# Tuning an antibody Fv against a ComN-like regulator

The target is a ComN-like post-transcriptional regulator from Erysipelotrichaceae: MESLDLKNKQIQLTLMLKLQQLQREQLPGLNYKNLEDVMQKLVWKRNQPKTLHEAVNDILSLSADQIVRFLSKQAIIEGYHQELSEFSDLIGGRNV

The starting Fv, numbered sequentially along each chain: VH: EVQLQESGPSLVKPSQTLSLTCSVTGDSITSGFWSWIRKFPGNKLEYMGYILNFGIKNYHPSLKSRISITRDTSKNQYYLQLNSVTTEDTATYYCARGLLDYWGQGTSVTVSS VL: DIVLTQSPATLSVTPGDSVSLSCRASQSVDVFLHWYQQKSHESPRLLIKYASLRFSGIPSRFSGSGSGTDFTLSINSVETEDFGMYFCQQLDDLPWTFGGGTKLEIK

Modelled complex:
């Protein structure tokens, strides 16, 4: 049984085709890593596909609006974690 | 160090296109968020939209049909285009970096016959 | 859209007073809320990031607290340079929105 994740070759092919479609039509700056992140961290985080057909449908149904919303939120969250790391260093970095 | 400067017309006629330029120094616009915000008479602020890494864009839904944000990375500039303006688009327009940590000085735009 | 309601609309104080400005969100925005100051004839200035993290160069008399739906900006011992407009902004869900502002004015 082949796993239904980002290592599956048929899923990878579907993602490449979806990426080319999105780049041509709506998101010319989108890259493959962006699309992987959306699938792993948004679409499949709490809803793993049970069949290849479901996985392919999930990828092909993904909208540009969903991608933009997720990538924007990811950047905000990453900024927050970076700020927390810097803030924690200032507080916890006392010379005691 | 990071500076943003808006430029463009201060008066635009109804139904025309408002075009503004933001010139950025001290940082590269190729990464992060680069935003347009406007402040209406009466101190209401509206986040109009942004351009993100690799040219990914997002627009306020009420503006989506008539707004365009673009960039020229070789000039380190990004642009606002707002089509079919009305008097309700009269505002001070700001460009701003990222999480709005650096703002331009703002440019006042009046839409009037 | 997430609505941010700021109160009071106007706050009249004497320099040296300590004040609290409220921002309430129509739904949880977690900690993804920023505070800005705008003085007359100036651009907005970022004060507080992510509800409670003071931006570089902002005096320690400014502080932020809260999460979810209720947020507070506190100014300990208001100085004359602090008078102006204060706005909150959420970055939790698109479209990102601002509050209506609180005017801090001299009594």
């Amino acid at each position: 049984m082949e796993s239904l994740d980002l290592k599956n070759k048929q899923i990878q092919l579907t993602l490449m085709l979806k990426l080319q479609q999105l780049q041509r039509e709506q998101l010319p700056g989108l890259n493959y890593k962006n699309l992987e992140d959306v699938m792993q961290k948004l679409v499949w985080k709490r809803n793993q596909p049970k069949t290849l057909h479901e996985a392919v449908n999930d990828i092909l149904s993904l909208s540009a609006d969903q991608i933009v919303r997720f990538l924007s939120k990811q950047a905000i969250i990453e900024g927050y974690h970076q700020e927390l790391s810097e803030f924690s260093d200032l507080i916890g970095g006392r010379n005691v | 160090e990071v500076q943003l400067q808006e430029s463009g017309p201060s008066l635009v006629k109804p139904s025309q296109t408002l075009s503004l330029t933001c010139s950025v120094t001290g940082d590269s616009i190729t990464s992060g968020f680069w935003s347009w915000i406007r402040k209406f008479p009466g101190n209401k602020l509206e986040y109009m939209g942004y351009i993100l890494n690799f040219g990914i864009k997002n627009y306020h839904p009420s503006l989506k049909s008539r707004i365009s944000i673009t960039r020229d990375t070789s000039k380190n500039q990004y642009y606002l285009q707002l089509n079919s303006v009305t008097t309700e688009d009269t505002a001070t327009y700001y460009c701003a970096r990222g999480l709005l940590d650096y703002w331009g000085q703002g440019t006042s735009v009046t839409v009037s016959s | 859209d997430i609505v941010l309601t700021q109160s009071p609309a106007t706050l009249s104080v004497t320099p040296g007073d300590s004040v609290s400005l409220s921002c309430r969100a129509s739904q949880s925005v977690d900690v993804f809320l920023h505070w800005y100051q705008q003085k007359s004839h100036e651009s907005p200035r970022l004060l507080i990031k992510y509800a409670s993290l003071r931006f570089s160069g902002i005096p320690s008399r400014f502080s932020g607290s809260g999460s979810g739906t209720d947020f507070t900006l506190s100014i300990n011992s208001v100085e004359t340079e602090d008078f102006g407009m204060y706005f909150c902004q959420q970055l939790d869900d698109l479209p990102w929105t601002f509050g209506g502002g609180t005017k801090l004015e001299i009594k």

Every structure and binding effect described here is computed, and none has been measured.

## 1. What does light V31→N do?

The variant is predicted to bind about as tightly as its parent, the starting design. In CDR-L1, light V31 rests against target Y80. Asparagine keeps that contact and adds a hydrogen bond, which perhaps only repays the cost of taking an amide out of water. Valine stays.

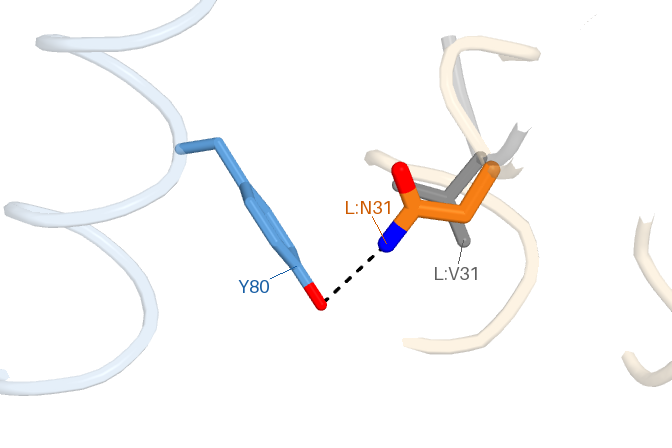
Light V31→N beside target Y80, with the old side chain gray, the new one orange and target residues blue. Dashes in these pictures mark polar contacts in a single prediction; some don't hold up in repeat predictions, and the text doesn't count them.

## 2. How does heavy F54→Q + light L53→I fare?

The pair is predicted to be damaging and is dropped. In the parent, heavy F54 (CDR-H2) lies against target G29, and light L53 (CDR-L2) against target Y80 and E83. The variant has no reliable pose. Glycine leaves backbone exposed, which a flat ring may cover better than a flexible amide, but either change could be responsible.

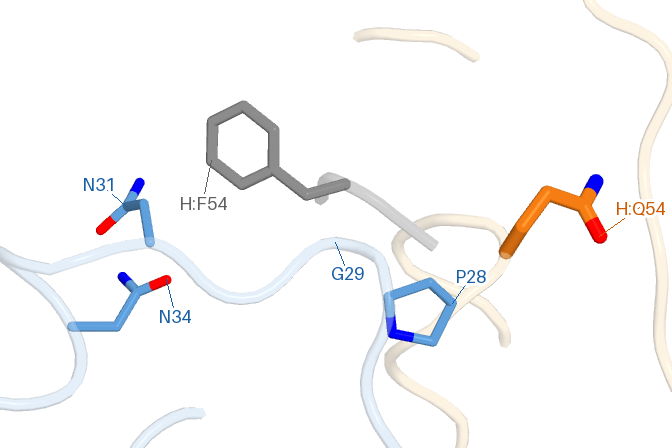
Heavy F54→Q near target P28, G29, N31 and N34, with the variant overlaid on the parent's pose.

## 3. What about light V31→I + light L53→I?

These changes are predicted to be tolerated, with no clear gain, so the parent stands. Light I31 still meets target Y80, and light I53 still meets target Y80 and E83. Both sites seem to accept a similar aliphatic side chain, which makes heavy F54→Q the likelier culprit in variant 2.

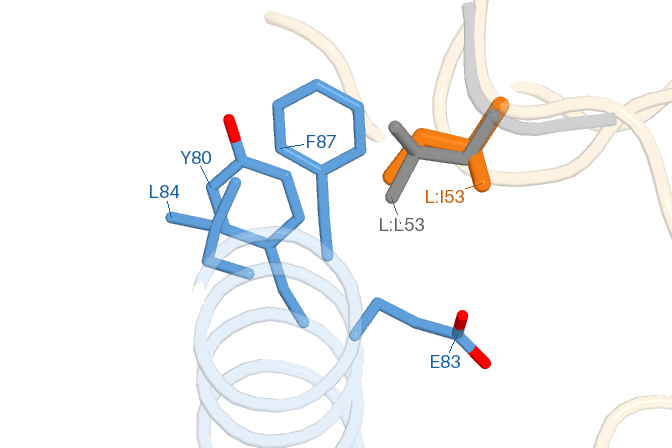
Light L53→I with target Y80, E83, L84 and F87.

## 4. What comes of heavy F33→S + light D93→Q?

Predicted binding is much weaker, and neither change is kept. Heavy F33 in CDR-H1 covers target S72, A75 and I76, while light D93 in CDR-L3 forms a salt bridge with target R69. Serine is too small to cover that helical patch and glutamine has no charge, so either could explain why no convincing pose emerges.

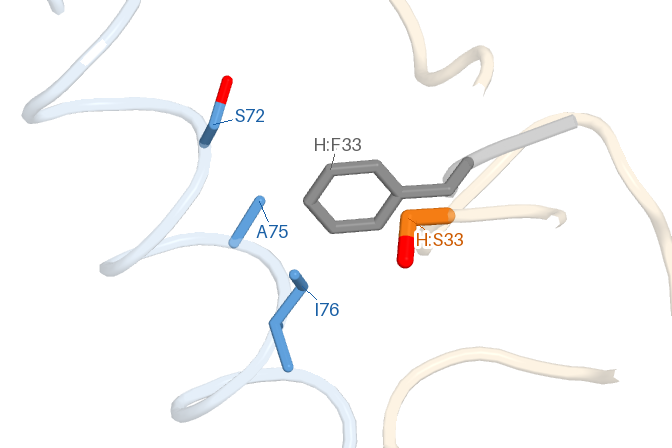
Heavy F33→S facing target S72, A75 and I76.

## 5. Where does light Y50→L + light D93→T lead?

This variant is predicted to bind far more weakly and is set aside. Light Y50 in CDR-L2 hydrogen-bonds to the target backbone at I76 and Y80 and presses against target G79, Y80 and E83. Leucine has neither its ring nor its hydroxyl, and threonine gives up the salt bridge to target R69. Both losses may contribute, though the pose is too uncertain to say.

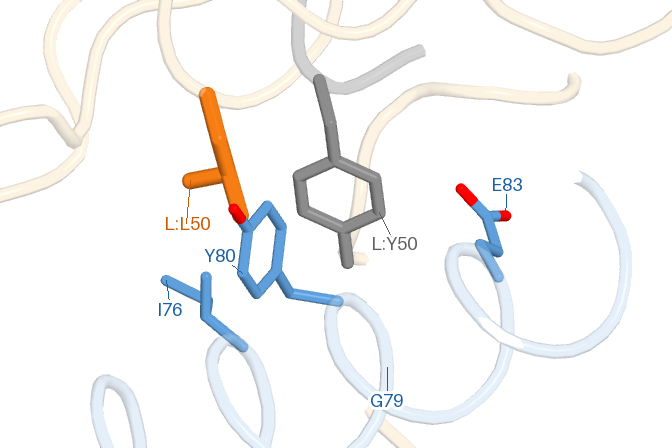
Light Y50→L among target I76, G79, Y80 and E83.

## 6. How does light V31→I + light L94→P compare?

Predicted binding is essentially unchanged, so the parent remains. Light I31 keeps its contact with target Y80. In CDR-L3, proline still leans on target R69 but, lacking an amide hydrogen, loses the backbone hydrogen bond that light L94 makes to it. Light D92 also loses its backbone bond to target K73, while heavy Y50 gains packing against target S72. Those backbone bonds appear dispensable here.

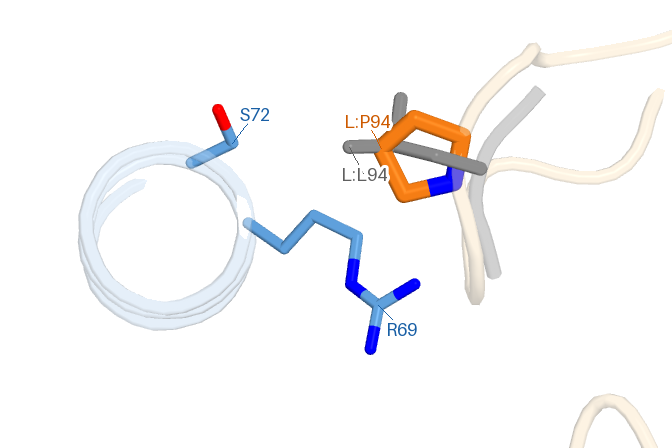
Light L94→P next to target R69 and S72.

## 7. What happens with heavy G55→D + heavy L99→A?

The variant is predicted to bind more tightly and becomes the parent. Heavy G55 in CDR-H2 has no lasting target contact, and aspartate only grazes target P28. In CDR-H3, alanine gives up the faint contact between heavy L99 and target I76. These contacts do not explain the gain. Loop shape may matter, but neither change can be credited alone.

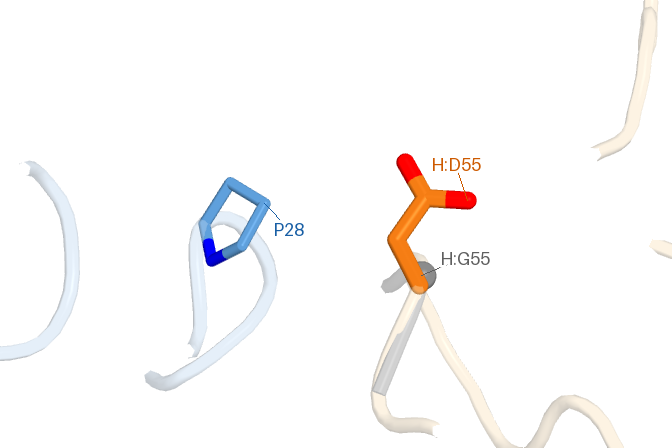
Heavy G55→D near target P28.

## 8. What is the effect of light K49→R + light D93→L?

Together they are predicted to be severely damaging, and both are discarded. Light K49, a framework residue, packs against target E83 and forms a salt bridge with it. Arginine keeps the charge in a bulkier shape, whereas leucine cannot pair with target R69. No dependable pose results. Every replacement of light D93 so far has fared badly, implicating its charge, though always alongside another change.

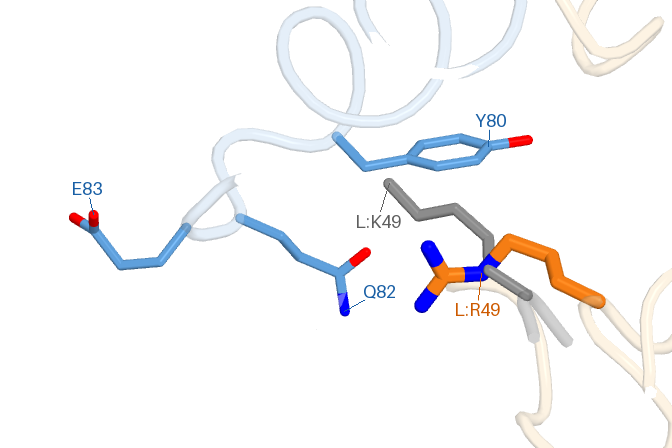
Light K49→R beside target Y80, Q82 and E83.

## 9. How does heavy F54→H + light Y50→V turn out?

Much weaker binding is predicted, with no trustworthy pose, and the parent is retained. Heavy F54 now both covers target G29 and shares a backbone hydrogen bond with it; histidine offers a smaller, more polar ring. Valine, like leucine before it, cannot supply the hydrogen bonds of light Y50 to the target backbone. That looks like the larger loss, although it is not isolated.

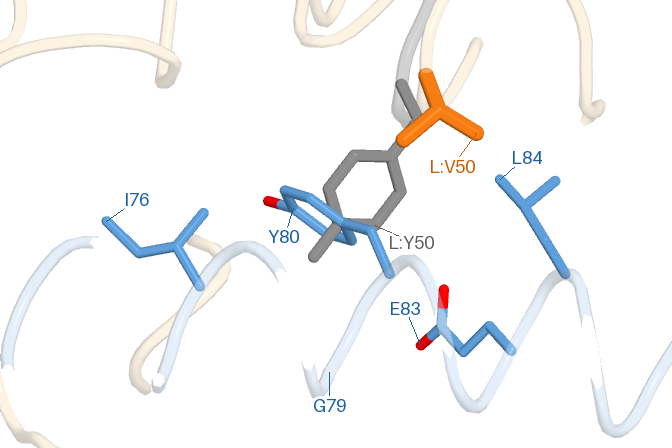
Light Y50→V with target I76, G79, Y80, E83 and L84.

## 10. What does light F32→D + light L91→W do?

The variant is predicted to bind more weakly and is not kept. Light F32 in CDR-L1 nestles among target K73, I76, I77 and Y80, whereas aspartate merely brushes target K73. In CDR-L3, tryptophan preserves the contact of light L91 with target I76.

The pose shifts, bringing heavy A99 and light K49 against target Y80 but parting light V31 from it, and light Y50 loses its bond to the target I76 backbone. A charge probably suits this largely nonpolar patch poorly, and tryptophan's bulk may add to the displacement.

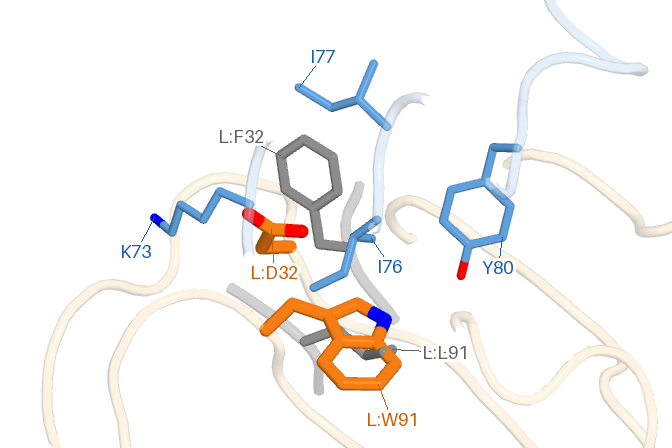
Light F32→D + light L91→W around target K73, I76, I77 and Y80.

## 11. What about heavy F33→Y + light L91→T?

This combination is predicted to be highly damaging and is rejected. In the parent, both residues touch target I76. Tyrosine adds a hydroxyl that may find no room against the helix, and threonine is shorter and more polar than leucine. Disturbed packing around target I76 is a plausible cause, but there is no firm pose to confirm it.

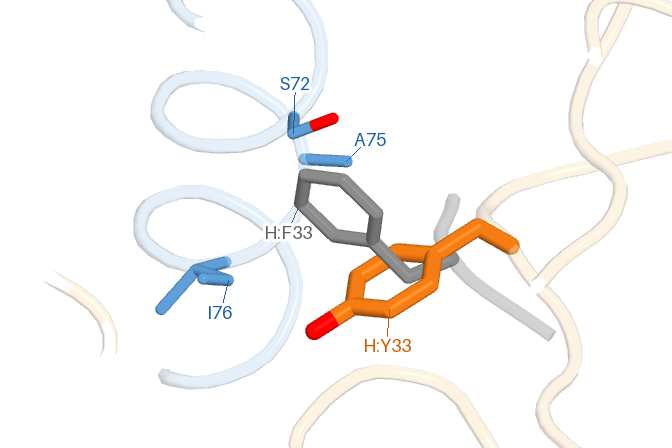
Heavy F33→Y facing target S72, A75 and I76.

## 12. How does heavy D55→T + light L94→N fare?

Predicted binding falls sharply and the pose becomes uncertain, so the parent stays. Heavy D55 hardly reaches target P28, but a branched threonine could strain its loop. Light L94 packs against target R69 and bonds to it through the backbone. Since proline was tolerated there, a nonpolar side chain may be what counts, though either change could be at fault.

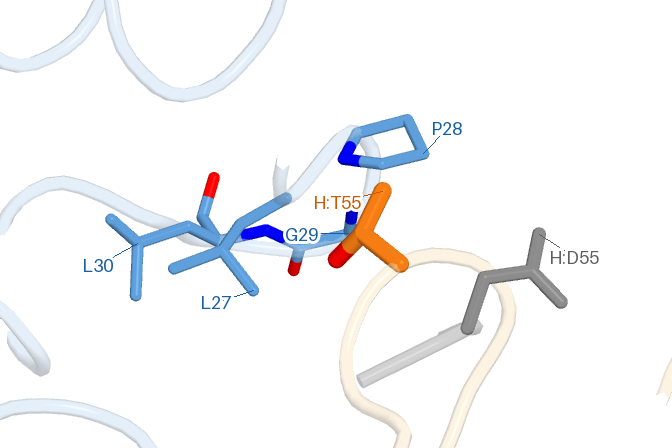
Heavy D55→T near target L27, P28, G29 and L30, with the variant overlaid on the parent's pose.

## 13. What comes of light F32→E + light D92→G?

The variant is predicted to bind far more weakly and goes no further. Light D92 in CDR-L3 holds target K73 through a salt bridge and a backbone hydrogen bond. Glycine removes the charge and may loosen the loop, while glutamate replaces the ring that covers target I76 and I77. No credible pose emerges, perhaps because packing and charge pairing suffer together.

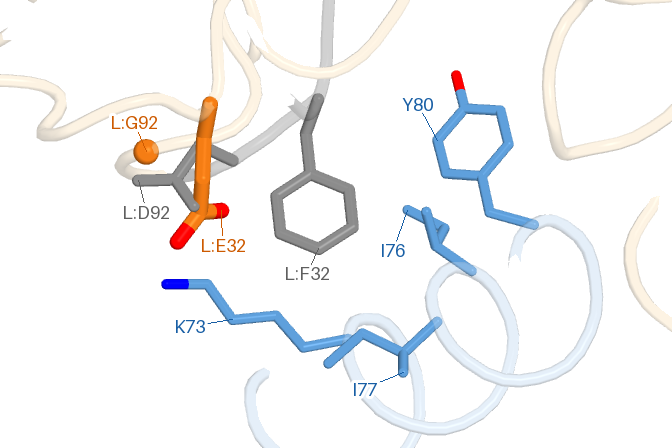
Light F32→E + light D92→G with target K73, I76, I77 and Y80.

## 14. Where does light F32→R + light D92→E lead?

These changes are predicted to be very damaging, and neither is adopted. Glutamate keeps the charge that pairs with target K73, though with a longer reach. Arginine replaces the ring of light F32 and may repel that same lysine. With the pose unresolved, losing the ring is only the leading suspect.

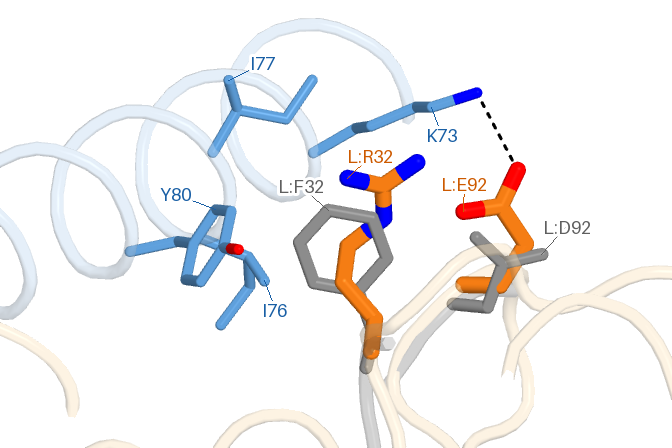
Light F32→R + light D92→E with target K73, I76, I77 and Y80.

## 15. What happens with light F32→I + light K49→L?

A large loss of binding is predicted, again without a settled pose, and the parent is unchanged. Isoleucine is nonpolar but lacks phenylalanine's broad face for the patch around target I76. Leucine cannot form the salt bridge to target E83. Ring shape, the lost charge or both may account for the result.

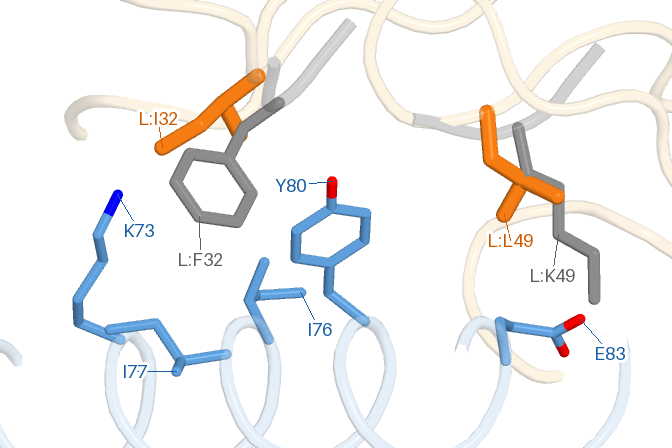
Light F32→I + light K49→L near target K73, I76, I77, Y80 and E83, with the variant overlaid on the parent's pose.

## 16. How does heavy Y50→H + light V31→I compare?

The pair is predicted to be advantageous and is carried forward. In CDR-H2, histidine keeps the hydrogen bond of heavy Y50 to target S72 with a smaller ring, and light I31 still meets target Y80. Heavy I56 gains contact with target L30 and light W96 with target S72, while heavy F33 leaves target S72 and light F32 leaves target Y80.

Light V31→I brought no clear gain in variants 3 and 6, so histidine is the likelier contributor, perhaps by letting its neighbors resettle. It is not tested alone.

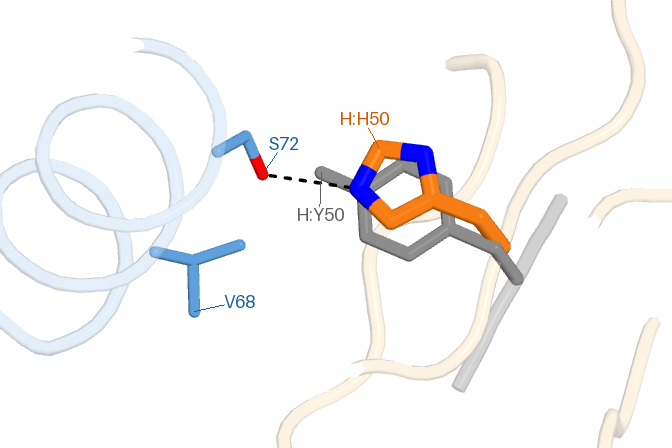
Heavy Y50→H beside target V68 and S72.

## 17. What is the effect of heavy W34→S?

Tighter binding is predicted, and this variant becomes the parent. Neither side chain at this CDR-H1 position makes steady contact with the target, so the effect is presumably indirect: removing a bulky ring may let nearby loops move. Heavy F33 regains target S72 as light W96 loses it, heavy L52 trades target L71 for A75, and heavy F54 reaches target N34.

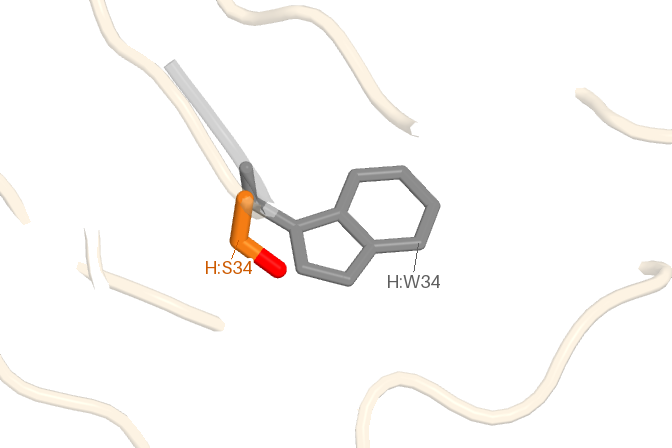
Heavy W34→S, with no target residue close enough to be drawn.

## 18. What does heavy N58→P do?

This change is predicted to be damaging and is left out. Heavy N58 in CDR-H2 sits against target V68, a contact that proline loses. Heavy L52 and F54 pick up target L71, but heavy L52 leaves target A75, and heavy I56 exchanges target L71 for L27. Proline's constrained backbone may bend this segment into a poorer fit.

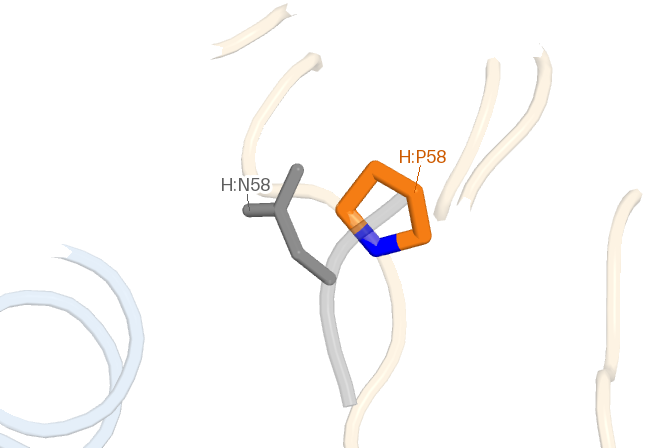
Heavy N58→P, with the parent overlaid on the new pose and no target residue close enough to be drawn.

## Which design comes out ahead?

Variant 17 is the best overall, with a confidently modelled interface and much tighter predicted binding than the start. It carries heavy W34→S + heavy Y50→H + heavy G55→D + heavy L99→A + light V31→I.

Its sequence: VH: EVQLQESGPSLVKPSQTLSLTCSVTGDSITSGFSSWIRKFPGNKLEYMGHILNFDIKNYHPSLKSRISITRDTSKNQYYLQLNSVTTEDTATYYCARGALDYWGQGTSVTVSS VL: DIVLTQSPATLSVTPGDSVSLSCRASQSVDIFLHWYQQKSHESPRLLIKYASLRFSGIPSRFSGSGSGTDFTLSINSVETEDFGMYFCQQLDDLPWTFGGGTKLEIK

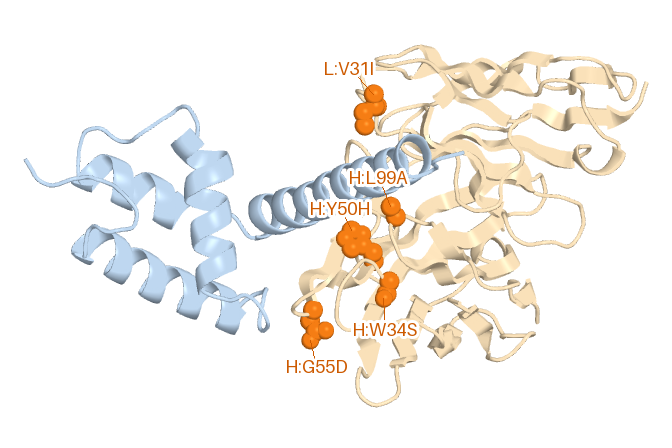
The final complex, with the target pale blue, the binder pale orange and side chains that differ from the start as orange spheres.

## What does this target want from a binder?

The predictions favor nonpolar cover around target I76, supplied by phenylalanines at heavy 33 and light 32 together with light L91 and W96. They favor tyrosine at light 50, whose ring and hydroxyl suit the target stretch from I76 to E83. Around this core they favor complementary charges: light D93 for target R69, light D92 for target K73 and light K49 for target E83. Heavy D101 also lies near target E83, a possible repulsion that remains untested.

In CDR-H2, the favored arrangement has heavy H50 bonding to target S72, heavy F54 covering target G29, and heavy I56 and N58 meeting target V68. Light 31, 53 and 94 appear more forgiving, accepting isoleucine, isoleucine and proline respectively. Gains can also come from positions with little target contact, most clearly serine at heavy 34.

The predictions argue against replacing the central aromatic rings, putting charge on the patch around target I76, breaking the salt bridges or placing proline at heavy 58. Only the last is tested alone, so the other cautions are inferences from paired changes.